# Mutating a minibinder against a pentapeptide repeat protein

The starting design is a helical minibinder of 67 residues that rests its first two helices against a pentapeptide repeat-containing protein from Jiulongibacter sediminis.

Target sequence: MIEGEVFKKIDFTSQKLKIDSYEACRFEGCNLEGAHLSGIKFIECEFVDCNLTNAHLKTTTLNEVVFSDCKMMGILFGDINPFLLDVTFNTCQLSLCSFYGLNLKNTAFTDCNLKDADFTDTDLTNCLFERCDLNGAHFERSNLQKADLRTAENYTIDPENNKLKGVLISLDGARGLLSKYGVKIS

Starting binder: MSAEKKAKARALKRQMSYPQRETYMYVLYDVQEGMPEEAYELAARLLADSPGSEAVRRIVALALAEI

Predicted complex (target, then binder):
């Protein structure tokens, strides 16, 4: 177990992050592009200004983890260890990520690029999508009950195939719920 | 748990051994999954294995209050 360490500007593509439990650690400006993080436990960790694009998170534990200003494109989050999953994303590039099948209740995305993200079979109850770009994001059999989409942009969500009771949307965003029907709104 | 309760739990964890923290996380899992009898049983074992630990007593109280 590694606790309370700060990893600054380390290139983890040239040296492997040890398979261990990292508690209350901070990763600043690190390169984890394509890194194999399988089996690693991150508990109460922060990633700031890191590149995790295409990182492999199969069976990785993420409990009380915050990602800030990170490049995280293409990650398949659906393969993580779901045990006590608790993440927060602030100002992250999450395009092409898959959250397939995850329980993300009460998760906050703030100022994130979620273009073409896959939320199929995802529980997004009470999620916040604050100032997020959801262009091309796929919502299929997702639970968006009580989610806050009032400042999210460019989403298309089929109301007949997703749970929307209590979802908060803006008037402008309502067009994204009608795309299926070919409705023209001016 | 609220962000305030999470911060309190983090402070208490710093006074706990790694095995104590691991058991506490399973107590939280049982609470989260709606298994209160399992949560109480595991919490009791954690307390019994941690005599005199005020940190363990307080962190268990935080978890069980969520039931």
């Amino acid at each position: 177990m590694i606790e309370g360490e700060v990893f600054k500007k380390i290139d983890f593509t040239s040296q492997k992050l040890k398979i261990d439990s990292y508690e209350a650690c901070r990763f600043e400006g690190c390169n984890l592009e394509g890194a194999h993080l399988s089996g690693i436990k991150f508990i109460e960790c922060e990633f700031v200004d890191c590149n995790l694009t295409n990182a492999h998170l199969k069976t990785t534990t993420l409990n009380e983890v915050v990602f800030s200003d990170c490049k995280m494109m293409g990650i398949l989050f659906g393969d993580i260890n779901p045990f006590l999953l608790d993440v927060t994303f602030n100002t992250c590039q999450l395009s092409l990520c898959s959250f397939y099948g995850l329980n993300l209740k009460n998760t906050a995305f703030t100022d994130c690029n979620l273009k073409d993200a896959d939320f199929t079979d995802t529980d997004l109850t009470n999620c916040l999508f604050e100032r997020c770009d959801l262009n091309g994001a796929h919502f299929e059999r997702s639970n968006l009950q009580k989610a806050d989409l009032r400042t999210a942009e460019n989403y298309t969500i089929d109301p007949e195939n997703n749970k929307l009771k209590g979802v908060l949307i803006s008037l402008d965003g309502a067009r994204g719920l009608l795309s299926k029907y070919g409705v023209k709104i001016s | 748990m609220s962000a305030e309760k999470k911060a309190k739990a983090r402070a208490l964890k710093r006074q706990m051994s790694y095995p104590q923290r691991e058991t506490y996380m399973y107590v939280l899992y049982d609470v989260q999954e709606g298994m209160p009898e399992e949560a109480y049983e595991l919490a009791a074992r954690l307390l019994a294995d941690s005599p005199g630990s005020e940190a363990v007593r307080r962190i268990v109280a935080l978890a069980l209050a969520e039931i």

Helix 1 of the binder meets acidic target residues: K6 forms a salt bridge with D86, R10 with E64, and K13 with E44. On helix 2, R21 pairs with the target's E3 and E23, while Y18 lies against its M1 and E23. Further along, the binder's M25, Y26, L28 and Y29 cover a largely hydrophobic patch around the target's loop residues F83 and L84.

All structures and binding outcomes here come from computation, not from experiments. Each variant is made from the best design so far and compared with it.

## Y18→I + M25→L + Y29→L

This combination is predicted to be very harmful, and the variant has no reliable modelled position on the target. In the starting binder, M25 reaches the target's I43, N63, F83 and L84, Y29 shares F83 and L84, and Y18 covers M1 and E23. The replacements are all hydrophobic, so the loss suggests that shape matters as well as greasiness, though no single mutation can be blamed.

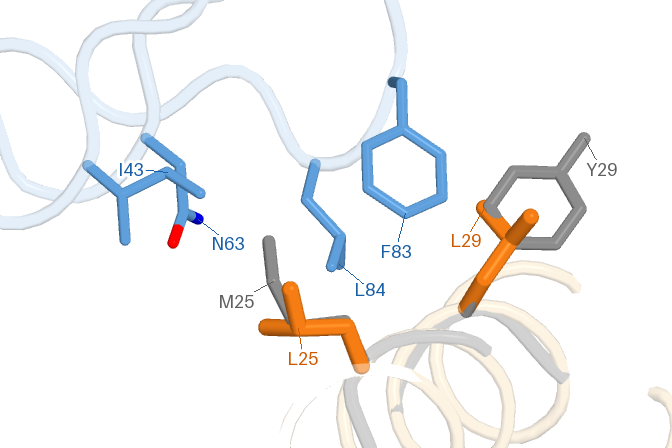
M25→L and Y29→L near the target's I43, N63, F83 and L84, with old side chains in gray, new ones in orange and target residues in blue. The close-ups each come from a single predicted structure, whose polar contacts are dashed; the discussion ignores those that don't recur across predictions.

## K6→L + R10→F + Y29→Q

Predicted binding is again badly harmed, with no dependable pose. Leucine and phenylalanine cannot make the salt bridges that the binder's K6 and R10 form with the target's D86 and E64. Meanwhile, glutamine puts a polar amide where a ring met the target's F83 and L84. Both parts of the interface plausibly end up with mismatched chemistry.

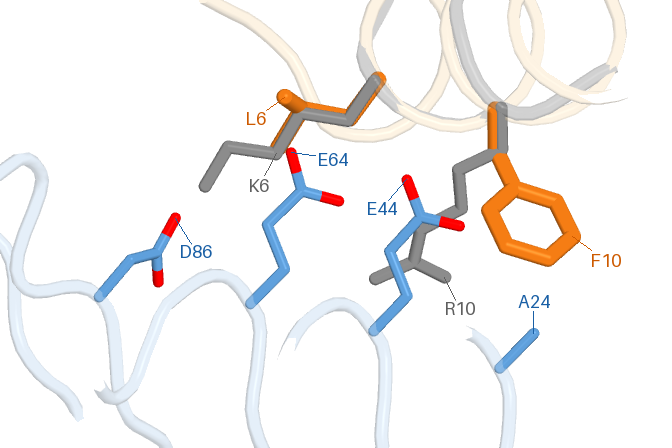
R10→F and K6→L, laid onto the earlier design's pose, with the target's A24, E44, E64 and D86.

## K6→R + R10→K + E22→K

These mutations are predicted to be harmful, leaving the binder's placement uncertain. Positions 6 and 10 stay positive, but lysine and arginine differ in reach and hydrogen-bond geometry, which may matter for pairing with the target's D86 and E64. The binder's E22 only grazes the target's K41, yet a lysine there could repel it. Either effect might explain the result.

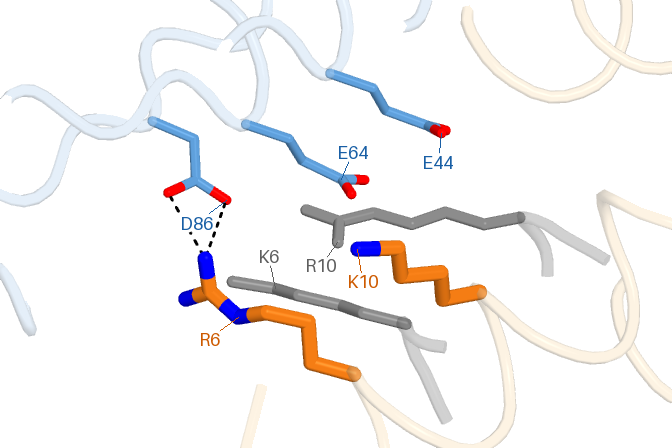
K6→R and R10→K beside the target's E44, E64 and D86.

## L46→F

The mutation is predicted to be harmless, with no real gain either. Position 46 is on the binder's helix 3, and neither side chain keeps up a contact with the target. The starting design remains the best so far.

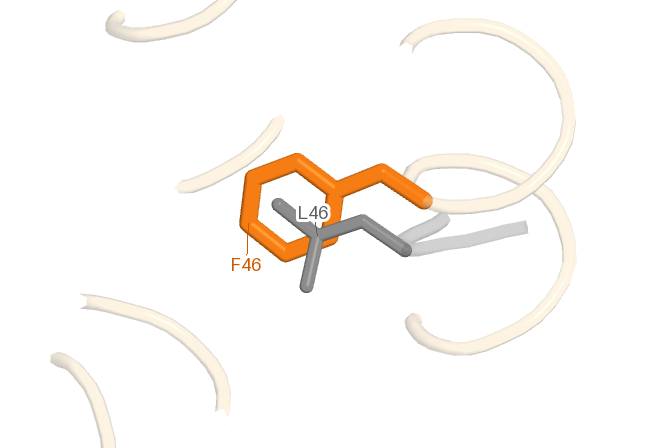
L46→F, with no target residue close enough to be drawn.

## Y29→F

Removing this hydroxyl is predicted to be harmless. Phenylalanine sits against the target's F83 and L84 just as tyrosine does, suggesting that the ring supplies the useful contact. With no clear gain, the mutation is not kept.

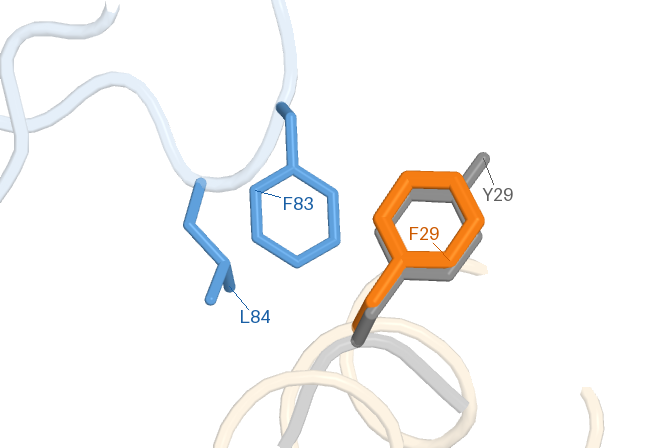
Y29→F against the target's F83 and L84.

## R10→A + Y18→G + R21→F

The prediction for this set is harmful, and the complex cannot be modelled with confidence. Replacing the binder's arginines removes the charges that paired with the target's E64, E3 and E23. Glycine leaves no side chain to cover the target's M1 and also tends to destabilize helices. Any of these could contribute.

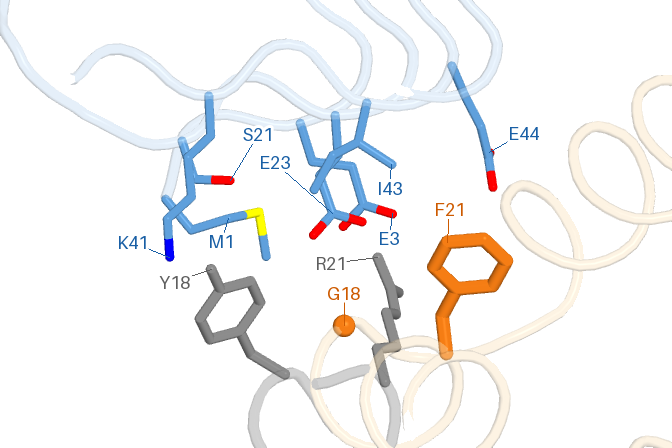
Y18→G and R21→F, laid onto the earlier design's pose, with the target's M1, E3, S21, E23, K41, I43 and E44.

## R10→N + M25→W + L28→A

Together these are predicted to be severely harmful, and no convincing pose emerges. Asparagine is too short and lacks the charge to replace the binder's R10 at the target's E64. Tryptophan may be too bulky for the space M25 fills among the target's I43, N63, F83 and L84, while alanine offers L84 much less surface than leucine did.

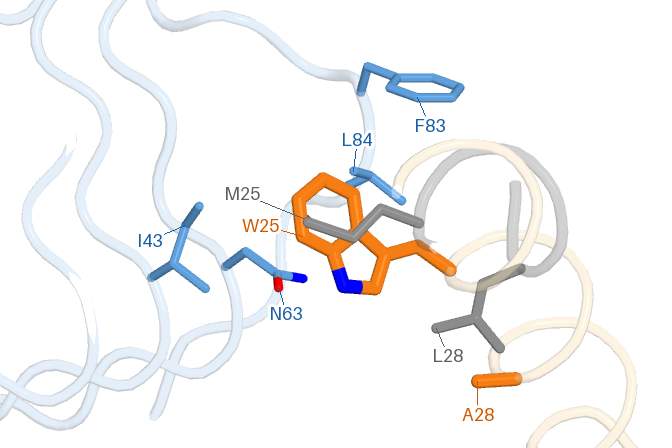
M25→W and L28→A near the target's I43, N63, F83 and L84.

## R21→H + Y26→H + L28→Y

This variant is also predicted to be very harmful, with its docking left unresolved. Histidine is shorter than arginine and mostly neutral, so it is a poor stand-in opposite the target's E3 and E23. The other mutations put more polar side chains where the binder's Y26 met the target's F83 and L28 met L84. Their separate effects cannot be read from this variant.

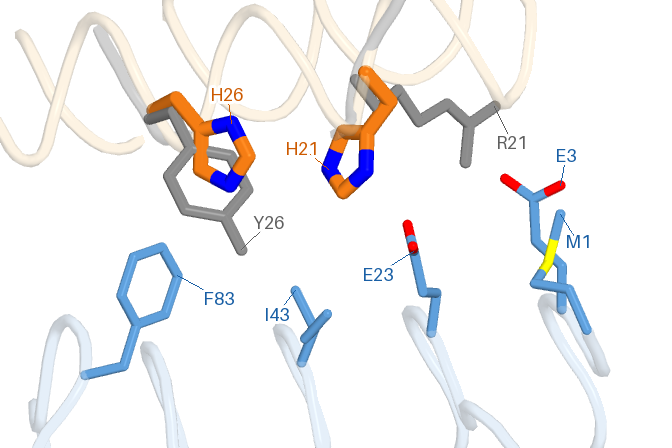
R21→H and Y26→H, laid onto the earlier design's pose, with the target's M1, E3, E23, I43 and F83.

## P36→T + D49→E + A63→V

These are predicted to be harmless and are not carried forward. Binder positions 36 and 49 lie on helix 3 and position 63 on helix 4, and none has a lasting target contact before or after.

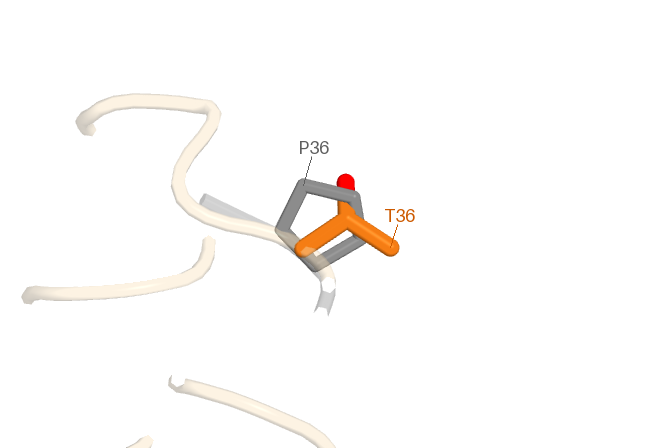
P36→T, with no target residue near enough to show.

## E22→D + M25→N + Q32→M

A harmful effect is predicted here, along with the loss of a trustworthy pose. The binder's E22 and Q32 only brush the target's K41 and L84, respectively, whereas M25 is central. A short, polar asparagine beside the target's I43, F83 and L84 is therefore the likeliest cause, although it is not tested alone.

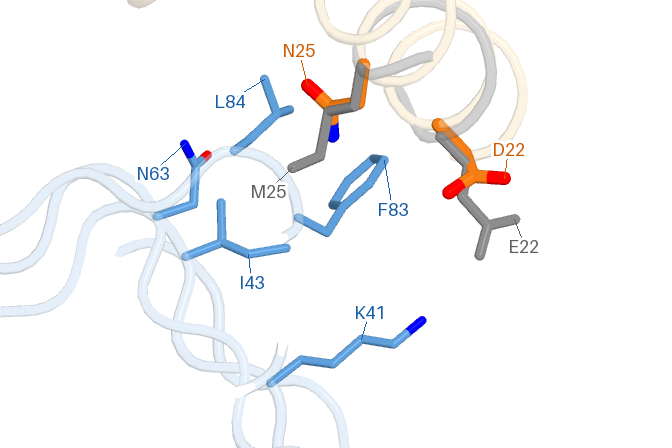
M25→N and E22→D near the target's K41, I43, N63, F83 and L84.

## E22→K + M25→E + L28→F

This trio is predicted to be highly harmful, and the binder finds no well-defined position. Glutamate at 25 would bury a charge against the hydrophobic patch, which is usually costly. The variant also puts a lysine near the target's K41 and a rigid ring where leucine met its L84, so the damage may be shared.

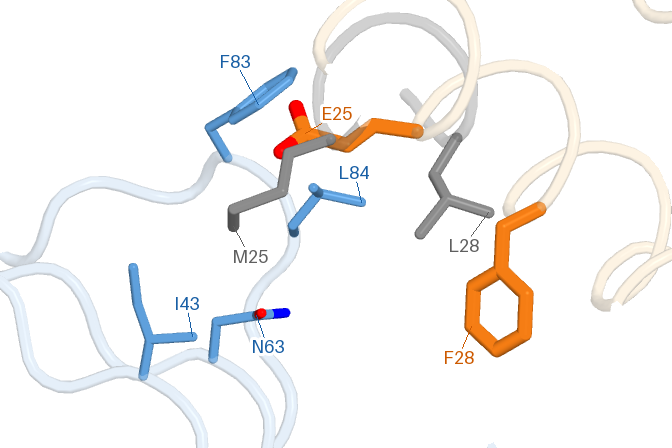
M25→E and L28→F near the target's I43, N63, F83 and L84.

## Y29→W

Tryptophan is predicted to be helpful. It keeps tyrosine's contacts with the target's F83 and L84 and also reaches P82. Proline rings pack well against aromatic faces, so the wider coverage of this loop probably explains the gain, consistent with the hydroxyl being dispensable in Y29→F. This becomes the best design so far, and W29 is carried forward.

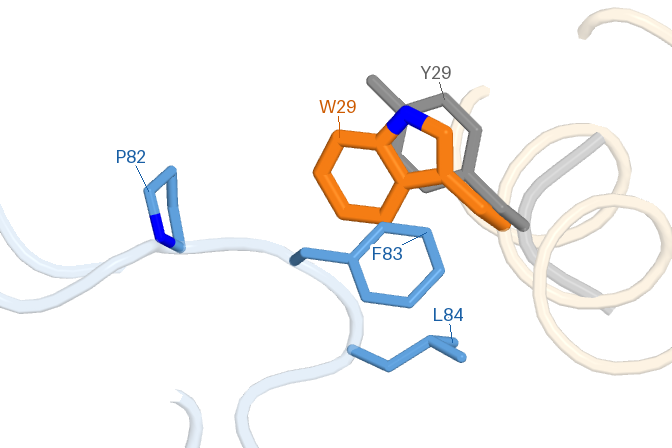
Y29→W against the target's P82, F83 and L84.

## K6→Y + R14→Q + R21→Q

Predicted binding suffers heavy harm, and the pose is no longer reliable. In the W29 design, the binder's R14 on helix 1 forms salt bridges with the target's E3, E23 and E44, while R21 pairs with E3 and E23, and K6 with D86. The replacements can hydrogen bond but carry no charge, which suggests that polarity alone does not satisfy this acidic surface.

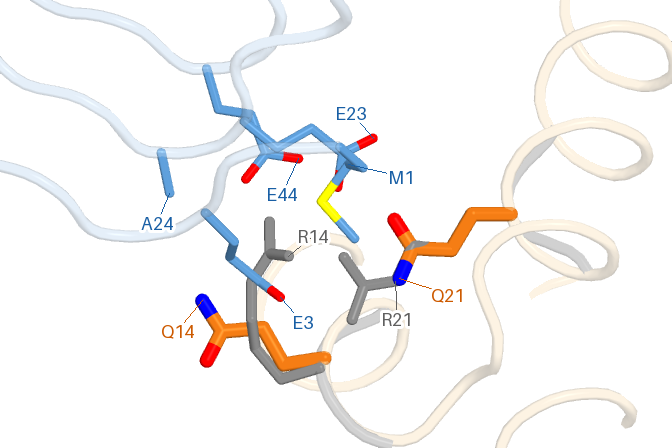
R14→Q and R21→Q, laid onto the earlier design's pose, with the target's M1, E3, E23, A24 and E44.

## E4→A

This mutation is predicted to be harmless. Although position 4 is on the binder's helix 1, neither glutamate nor alanine there engages the target consistently. E4 stays.

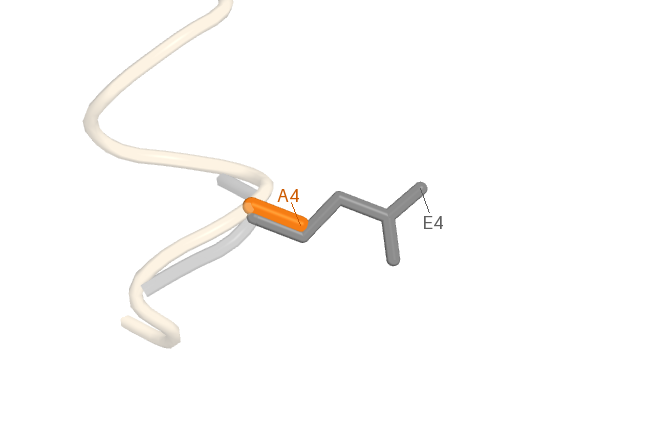
E4→A, with no target residue within drawing distance.

## L28→Y

On its own, this mutation is predicted to be harmful. Tyrosine still lies against the target's L84, as leucine did, so the contacts do not explain the drop. A compact aliphatic side chain may simply fit better. The same mutation may have contributed to the larger loss with R21→H + Y26→H + L28→Y.

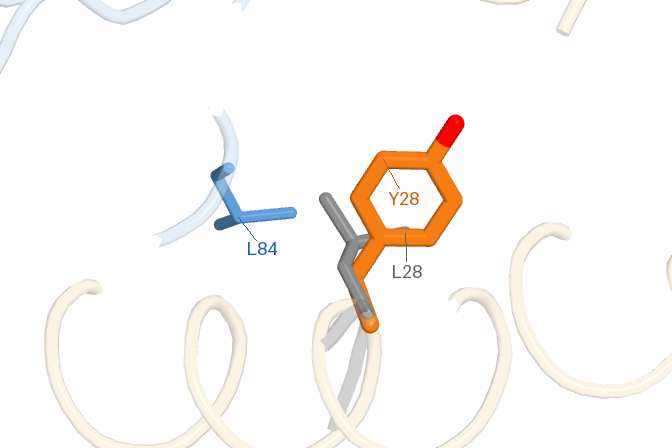
L28→Y beside the target's L84.

## A11→E + A61→E + A65→S

This combination is predicted to be very helpful. Position 11 is on the binder's helix 1 and the others are on helix 4, and none holds a contact with the target before or after, so the contacts do not account for the gain. An indirect effect on the binder's fold or surface is possible, but no individual mutation can take the credit. All three join W29 in the best design so far.

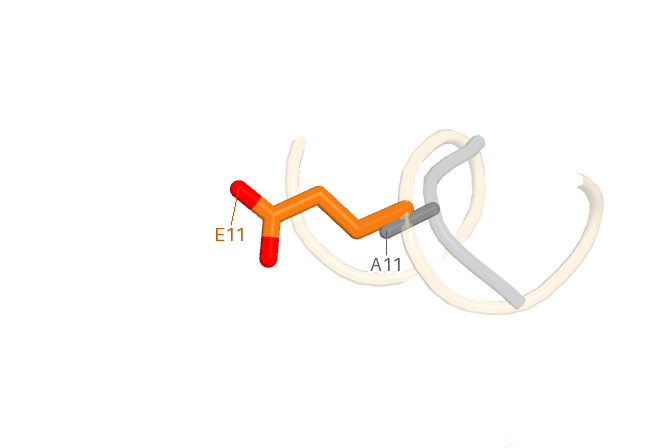
A11→E, with no target residue close enough to appear.

## Y18→N

Asparagine here is predicted to be harmful. In the current design the binder's Y18 rests on the target's M1, and N18 keeps that contact. The contact pattern thus gives no clear reason, although a small amide likely covers a methionine less well than an aromatic ring and is less favorable in a helix. Y18 is retained.

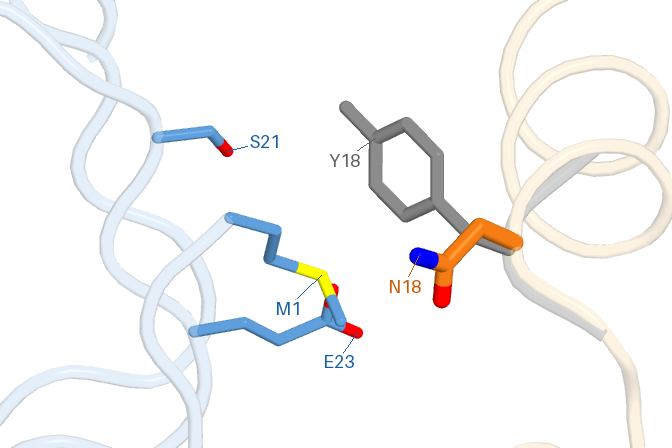
Y18→N near the target's M1, S21 and E23.

## M25→I

This single mutation is predicted to be very harmful, leaving no credible pose. Isoleucine is hydrophobic and similar in size to methionine, but it branches next to the backbone and has less reach. The likely lesson is that the binder needs a long, flexible, unbranched and nonpolar side chain to fit among the target's I43, N63, F83 and L84. That agrees with the losses in variants carrying L, W, N or E here, though those included other mutations.

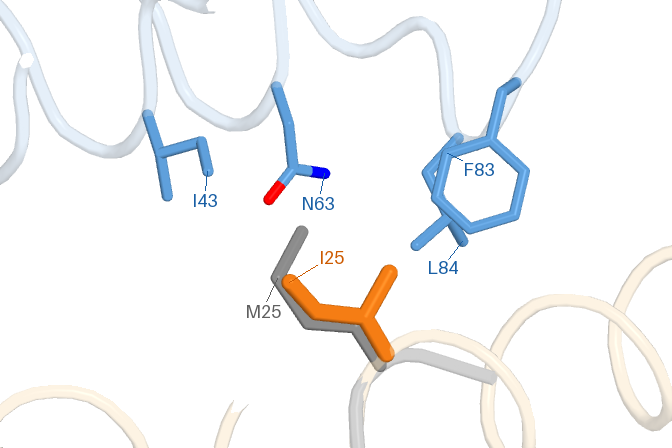
M25→I near the target's I43, N63, F83 and L84.

## The resulting design

The best design overall carries A11→E + Y29→W + A61→E + A65→S. It is predicted to bind far better than the start, with a confidently modelled interface.

Final binder: MSAEKKAKARELKRQMSYPQRETYMYVLWDVQEGMPEEAYELAARLLADSPGSEAVRRIVELALSEI

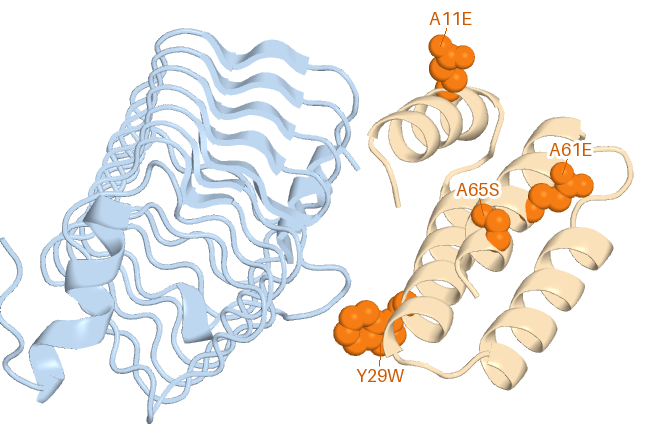
The whole final complex, with the target in pale blue, the binder in pale orange and side chains that differ from the start as orange spheres.

## What this target wants from a binder

The predictions favor positive charges facing the target's acidic residues. In the final model, binder K6 pairs with D86, R10 with E64, K13 with E23 and E44, and R21 with E3 and E23. Every variant that removes some of these charges fares worse, as does the one that swaps K6 and R10. That evidence comes from combined mutations, and K13 is never varied.

At the hydrophobic patch, the predictions favor specific shapes. Binder position 25 prefers methionine, 28 prefers leucine to tyrosine against the target's L84, and 29 does best with a tryptophan spanning P82, F83 and L84. Y26 also contacts the target's F83, though its role is not isolated, and tyrosine at 18 is favored over asparagine against the target's M1.

The changes to avoid are neutralizing the basic face, putting polar groups into the hydrophobic patch, and treating hydrophobic residues as interchangeable, especially at 25. Away from the interface, most mutations make little predicted difference, but E11, E61 and S65 are favored as a set for reasons the contacts do not reveal.